A nanobody against an XRE-family transcriptional regulator

The target is a DNA-binding transcriptional regulator of the XRE family from Bacillota.

Target sequence: MAVSYNGLWKILIDKNLQKKDLTEQLNISSTTIAKMGKEEQVSMNVLERICTYLDCNIGDIMRFEKEEKSNGSK

Starting nanobody, numbered sequentially along the chain: QVQLQESGGGLVQAGGSLRLSCAASGSTSSIIRMGWYRQAPGKEREFVAAIFTRGITDYRDSVKGRFTISRDNAKNTVYLQMNSLKPEDTAVYYCAAILQLGNVAIRYWGQGTQVTVSS

Here is the predicted structure of the unmutated complex.
Amino acid sequence: MAVSYNGLWKILIDKNLQKKDLTEQLNISSTTIAKMGKEEQVSMNVLERICTYLDCNIGDIMRFEKEEKSNGSK
Amino acid sequence: QVQLQESGGGLVQAGGSLRLSCAASGSTSSIIRMGWYRQAPGKEREFVAAIFTRGITDYRDSVKGRFTISRDNAKNTVYLQMNSLKPEDTAVYYCAAILQLGNVAIRYWGQGTQVTVSS
């Protein structure tokens, strides 16, 4: 199951913030930001810091992407 | 930890202006965002304005163009200049600061200052 951070990127654009604001202000490594850009999972602690900084909830910055239906699943 | 002290509230007629101040003391070097929220009786607390460490500002749509947030880094103080005040701006205004402490981001609140706009 892939994870999407499209909500985060939209919020950064809307607030005129950049990815560097996350790395410089929240002590988040550039490697972690790159993982988010590749739609890879990151720690809950990272997500919590971002949500506190942007005054939003985790669902505003990320979603799990649904896969195509598989056997026995809706 | 940080303490936030608001000041500058009061009673003003519609169309008037007020300037709110919020002075931070304590662990102020860890502050990464400061801003203002407000709460009117019977309503939820709502975002008003924020200023980030690079000086980028964000505003609630209904106050954009009338309110201006600014910061004096030397004094660890943010200001909210409120112009063209309307009765619907009546609320308790709370200063908020977000601190980055190691790998934790924490929001702190001030005690609030009353703003009343009479028609």
């Amino acid at each position: 199951m892939a994870v999407s951070y499209n909500g985060l990127w939209k919020i950064l654009i809307d607030k005129n913030l950049q990815k560097k604001d996350l790395t410089e202000q929240l002590n988040i490594s550039s490697t972690t930001i790159a993982k988010m850009g590749k739609e890879e999972q990151v720690s809950m602690n990272v997500l919590e810091r971002i949500c506190t900084y942007l005054d939003c909830n985790i669902g505003d910055i990320m979603r799990f992407e649904k896969e195509e239906k598989s056997n026995g699943s809706k | 930890q940080v303490q936030l002290q608001e000041s500058g509230g009061g009673l003003v007629q519609a169309g008037g202006s007020l300037r709110l101040s919020c002075a931070a003391s304590g662990s102020t070097s860890s502050i990464i965002r400061m801003g203002w929220y407000r709460q009117a009786p019977g309503k939820e607390r709502e975002f008003v304005a924020a200023i980030f460490t690079r000086g980028i500002t964000d505003y609630r749509d209904s106050v954009k163009g009338r309110f201006t947030i600014s910061r004096d880094n030397a004094k660890n103080t943010v200001y909210l200049q409120m112009n063209s005040l309307k009765p619907e701006d009546t609320a308790v205004y709370y200063c908020a600061a977000i601190l980055q402490l190691g790998n934790v981001a924490i929001r702190y609140w001030g005690q609030g200052t009353q703003v009343t706009v009479s028609s």

All structures and effects described here come from computational prediction, not measurement.

1. If the binder is given Asp58Gln/Asn103Ser, it is predicted to bind far worse than the starting design, our reference. Binder Asp58, in CDR2, forms a salt bridge with target Lys15, while Asn103, in CDR3, hydrogen-bonds to target Asn27 and, through backbone, to Asn45 and Arg49. The mutant cannot be placed reliably, though the lost negative charge is a plausible cost.

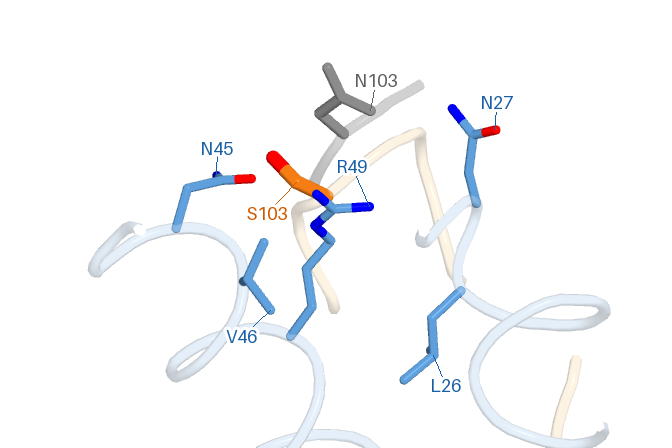
Asn103Ser overlaid on the reference pose near target Asn27, Asn45 and Arg49, with the old side chain gray, the new one orange and target residues blue. In every panel, a dashed line is a polar contact in that particular model; only those that persist from model to model count as bonds in the text.

2. If we introduce Ile56Thr/Gln100Val/Ala105Glu, we can expect looser binding. In the reference, Ile56 rests against target Asn16 and Leu17, Gln100 against target Leu26, and Ala105 against target Arg49 and Thr52. No dependable model of the mutant complex emerges, and the blame cannot be apportioned.

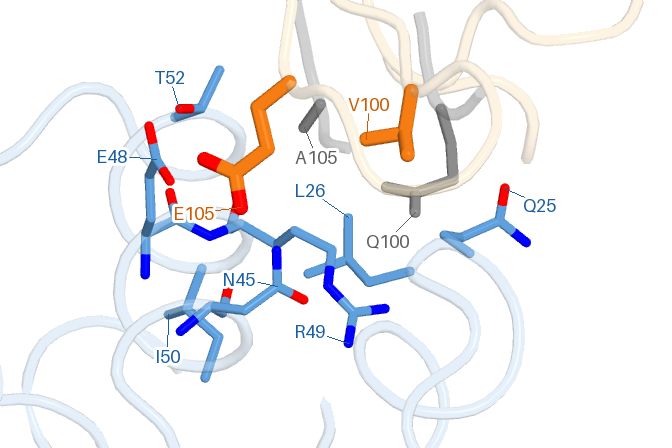
Ala105Glu and Gln100Val overlaid on the reference pose near target Leu26, Arg49 and Thr52.

3. Arg107Leu is expected to weaken the complex greatly. This CDR3 arginine forms a salt bridge with target Asp55 and a hydrogen bond to the backbone of target Thr52. Leucine can supply neither, which probably explains why the mutant finds no convincing binding mode.

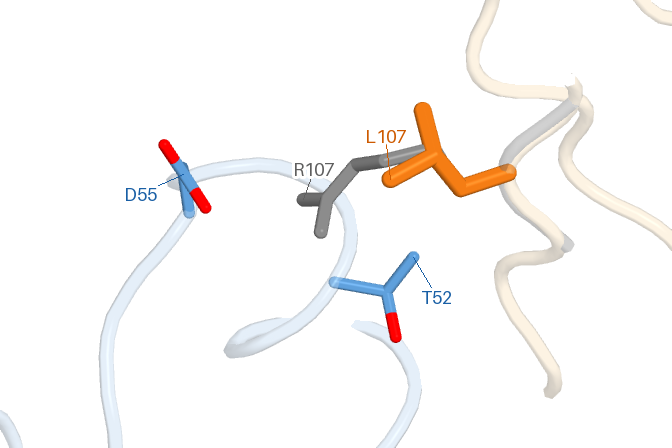
Arg107Leu overlaid on the reference pose near target Thr52 and Asp55.

4. Once Gln100Val is considered alone, binding is expected to fall far below the reference. The glutamine lies against target Leu26 and hydrogen-bonds to its backbone. The mutant's placement is uncertain, but short, branched valine may lack the reach this position needs.

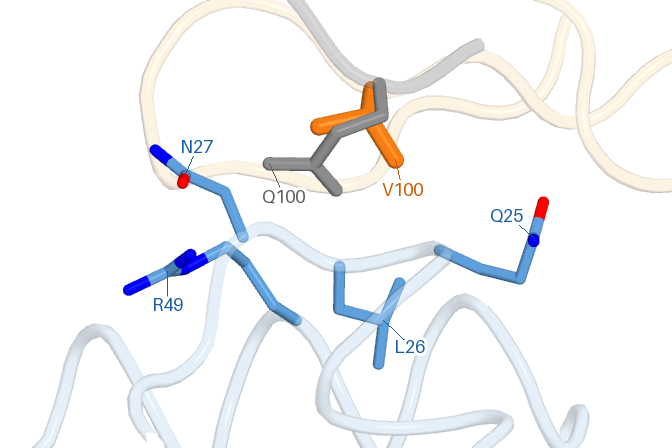
Gln100Val overlaid on the reference pose near target Leu26, Asn27 and Arg49.

5. In the presence of Ile98Val/Asn103Gly, predicted binding is enhanced, and this mutant becomes the reference. Valine only grazes target Thr52 and Tyr53, where isoleucine packed. Glycine keeps the backbone hydrogen bonds to target Asn45 and Arg49 but gives up the bond to Asn27 and the packing on Arg49. Elsewhere, binder Arg107 settles against target Asp55, and binder Gln100 loses its hydrogen bond. These changes, mostly losses, do not readily explain the gain.

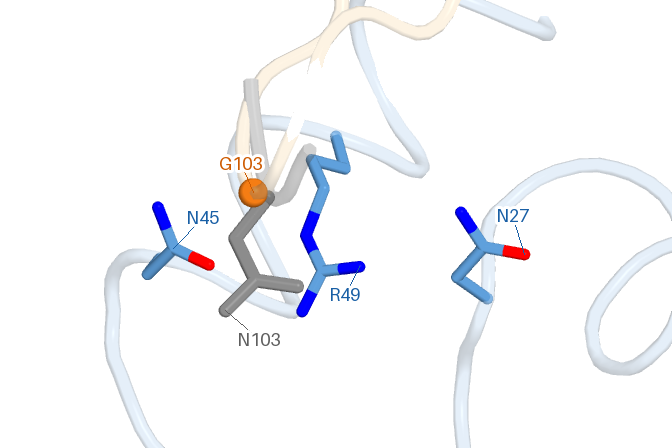
Asn103Gly beside target Asn27, Asn45 and Arg49.

6. Given Asp58Ile/Ala105Pro, the binder is predicted to bind worse. The salt bridge to target Lys15 and the alanine's packing on target Arg49 and Thr52 disappear as the nanobody adopts a different pose. There, Ile58 meets target Asn6, Trp9 and Ile13, and Pro105 makes a backbone-to-backbone hydrogen bond with target Lys66. The new contacts apparently do not compensate for the old.

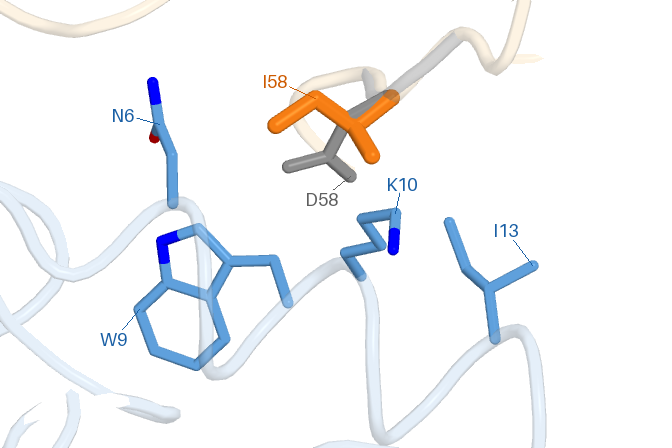
Asp58Ile near target Asn6, Trp9 and Ile13, with the reference binder overlaid on the mutant's pose.

7. If we introduce Gly103Glu, the prediction is tighter binding, and the edit is carried forward. The backbone hydrogen bond to target Asn45 remains, while that to Arg49 is lost. A negative charge near this arginine may help, but no salt bridge is modelled, so the contacts leave the gain unexplained.

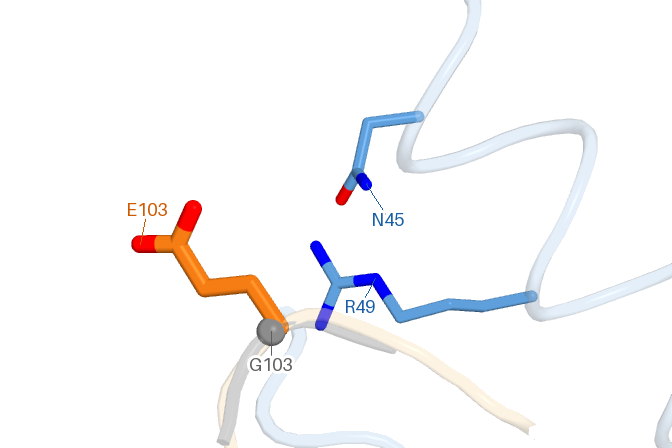
Gly103Glu beside target Asn45 and Arg49.

8. Arg33Leu/Asp58Ile is expected to weaken the complex severely. Binder Arg33, in CDR1, hydrogen-bonds to the backbone of target Tyr53, and Asp58 pairs with target Lys15. Hydrocarbon side chains can replace neither interaction, a likely reason that the mutant has no well-defined pose.

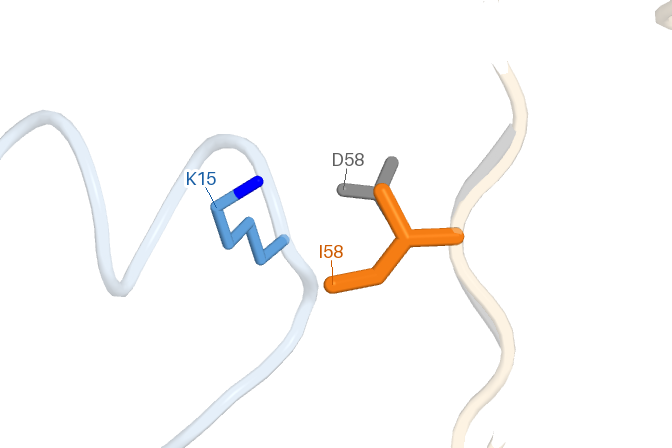
Asp58Ile overlaid on the reference pose near target Lys15.

9. With Gln100Asp/Glu103Asn in place, binding is expected to decrease sharply relative to the reference. Beforehand, Gln100 leans on target Leu26 and Glu103 has its backbone bond to target Asn45; afterwards, the contacts are too uncertain to read. Aspartate may be too short and too charged to lie beside a leucine, though either edit could contribute.

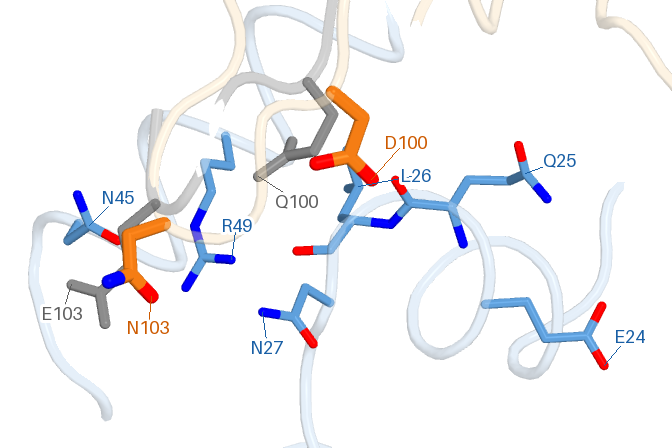
Gln100Asp/Glu103Asn overlaid on the reference pose near target Leu26, Asn45 and Arg49.

10. In the presence of Arg54Asn/Gly102Leu, modelled binding is greatly diminished. Binder Arg54, in CDR2, forms a salt bridge with target Asp21 and lies against target Lys20 despite their like charges. Asparagine offers only a hydrogen bond to Asp21. Leu102 merely brushes target Asn27, as glycine did, and also Arg49. Binder Thr53 and Arg107 lose their packing on target Gln25 and Asp55, respectively. The salt bridge may be worth more than relief from repulsion.

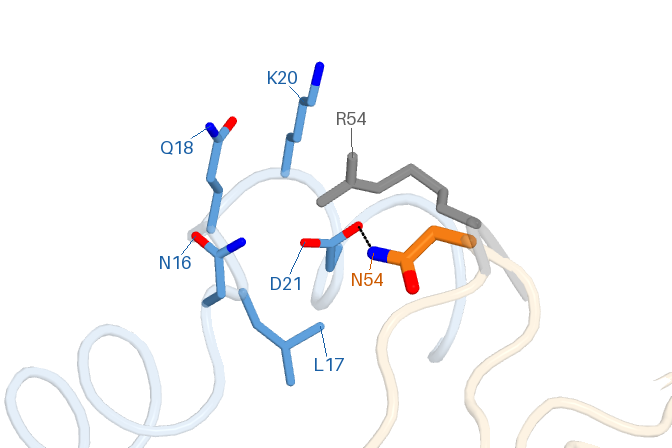
Arg54Asn beside target Lys20 and Asp21.

11. If the binder is given Asp58Ser/Glu103Ile/Ala105Ile, it is predicted to bind far worse. The edits remove the partner of target Lys15, replace the residue bonded to target Asn45, and add bulk where alanine meets target Arg49 and Thr52. With no trustworthy pose, charge loss and crowding are only possible explanations.

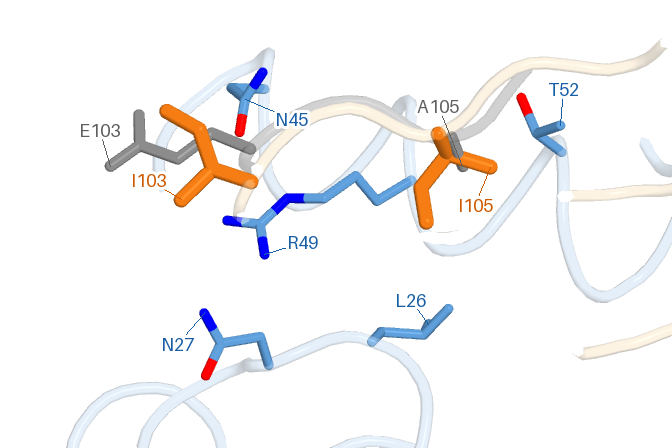
Ala105Ile and Glu103Ile beside target Asn45, Arg49 and Thr52.

12. If we introduce Gln100Met/Glu103Gly/Ile106Thr, we can expect tighter binding, making this mutant the reference. Where glutamine packed only against target Leu26, methionine also reaches Asn27 and Arg49. Gly103 loses the hydrogen bond to target Asn45, and binder residue 106 only skims target Thr52 before and after. The long, flexible methionine is a plausible source of the gain, but its effect is not isolated.

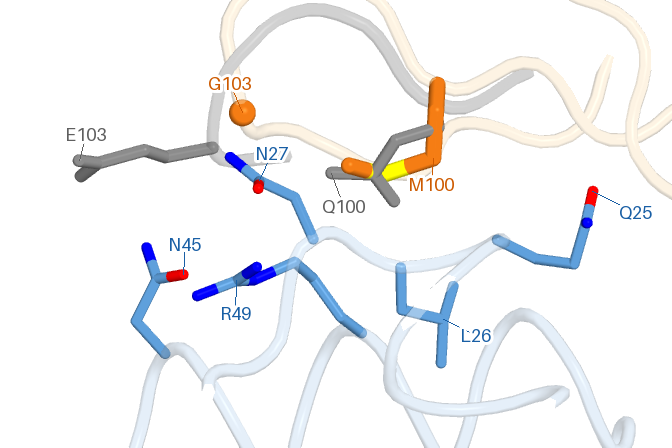
Gln100Met and Glu103Gly beside target Leu26, Asn27, Asn45 and Arg49.

13. Arg54Tyr/Asp58Ser/Val98Trp is expected to weaken the complex greatly. It removes the charges that pair with target Asp21 and Lys15 and puts a large ring where valine now sits against target Thr52. Any of these could account for the absence of a reliable pose.

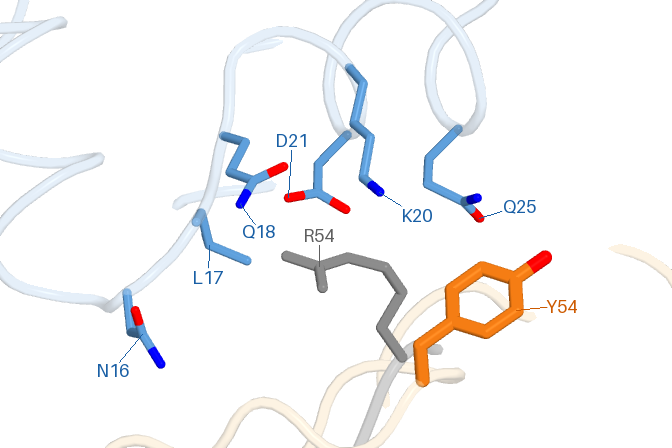
Arg54Tyr overlaid on the reference pose near target Lys20 and Asp21.

14. Once Ala105Leu/Thr106Ser is made, binding is expected to drop far below the reference. Leucine still contacts target Arg49 and Thr52, while serine loses the light touch on Thr52. Binder Met100 and Arg107 no longer pack against target Arg49 and Asp55, respectively, suggesting that bulk at position 105 may disturb its neighbors.

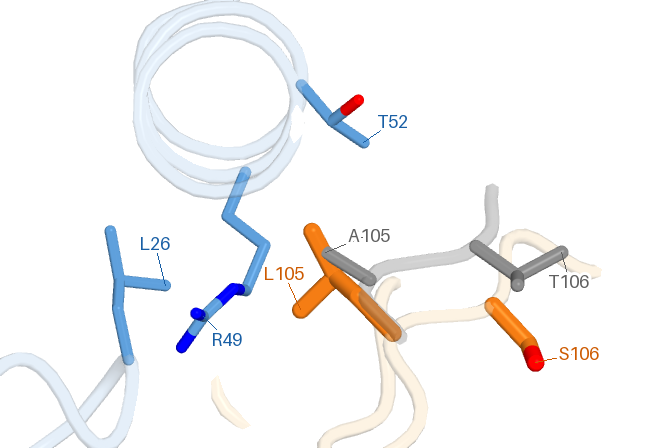
Ala105Leu/Thr106Ser beside target Leu26, Arg49 and Thr52.

15. In the presence of Val98Leu/Met100Asp, predicted binding is severely diminished. Leucine reshapes the side chain facing target Thr52, and aspartate seems ill suited to replace methionine across target Leu26, Asn27 and Arg49. The mutant's pose is unresolved, but the result echoes mutant 9.

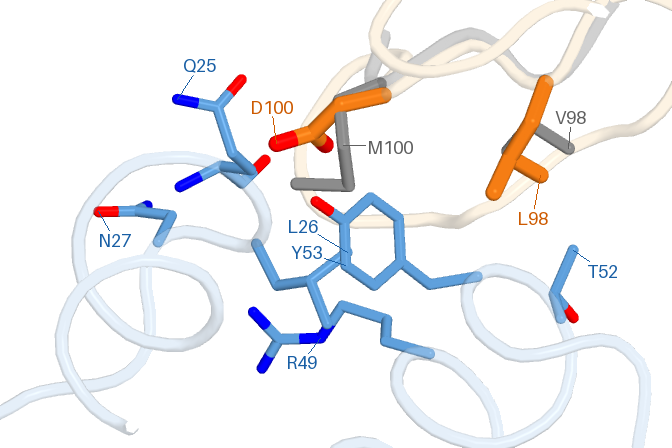
Val98Leu/Met100Asp overlaid on the reference pose near target Leu26, Arg49 and Thr52.

16. Given Ile32Tyr/Phe52Tyr/Asp58His, the binder is expected to bind far worse. In the reference, Ile32 contacts target Gln25 and Tyr53, and Phe52 contacts target Leu17 and Tyr53. Tyrosines add size and polarity to this largely nonpolar cluster, while histidine removes the negative charge facing target Lys15. Either change could hurt, and no credible pose is available to distinguish them.

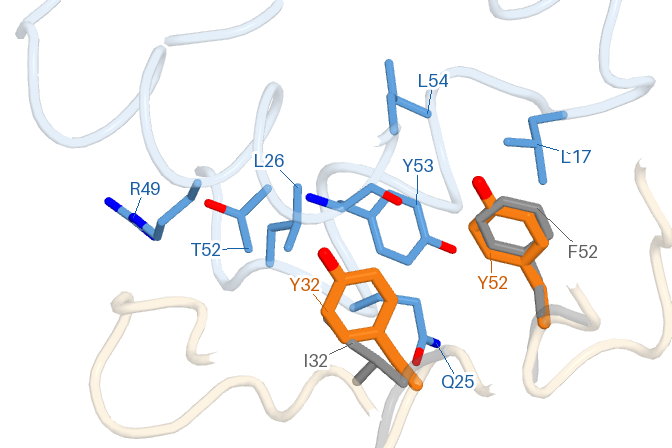
Ile32Tyr and Phe52Tyr overlaid on the reference pose near target Leu17, Gln25 and Tyr53.

The best design is mutant 12, which differs from the start by Ile98Val/Gln100Met/Asn103Gly/Ile106Thr, all in CDR3. It is predicted to bind far better than the starting nanobody, with moderate confidence in the modelled interface.

Final sequence: QVQLQESGGGLVQAGGSLRLSCAASGSTSSIIRMGWYRQAPGKEREFVAAIFTRGITDYRDSVKGRFTISRDNAKNTVYLQMNSLKPEDTAVYYCAAVLMLGGVATRYWGQGTQVTVSS

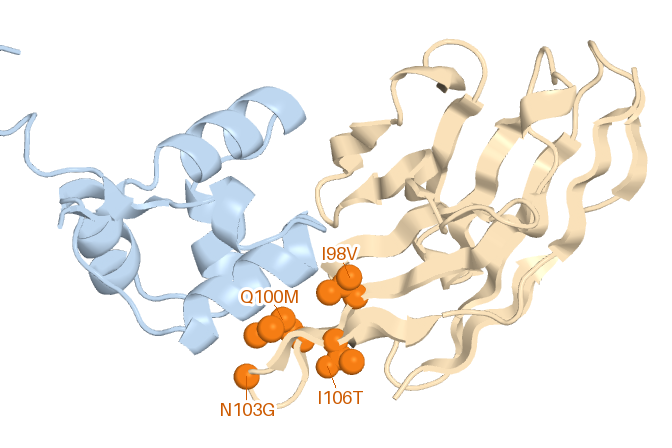
The final complex, with the target pale blue, the binder pale orange and side chains that differ from the start as orange spheres.

The predictions favor a binder that matches this target's charges: Arg107 for target Asp55, Arg54 for target Asp21, and Asp58 for target Lys15. The evidence is most direct for Arg107, since the others change only alongside further edits. The favored model also keeps nonpolar Ile32, Phe52 and Ile56 around target Leu17 and Tyr53, with hydrogen bonds from binder Arg33, Tyr37 and Thr53 to target Tyr53, Asp55 and Gln25, respectively.

In CDR3, the predictions favor a modest aliphatic residue at 98, a long, uncharged side chain such as methionine at 100, and a small one at 105. Position 103 accepts glycine or glutamate, with glutamate ahead in the only direct comparison. The predictions argue against removing the salt bridges, shortening residue 100 to valine and, on the weaker evidence of combined edits, placing aspartate at 100, enlarging residues 98 and 105 or adding tyrosines at 32 and 52.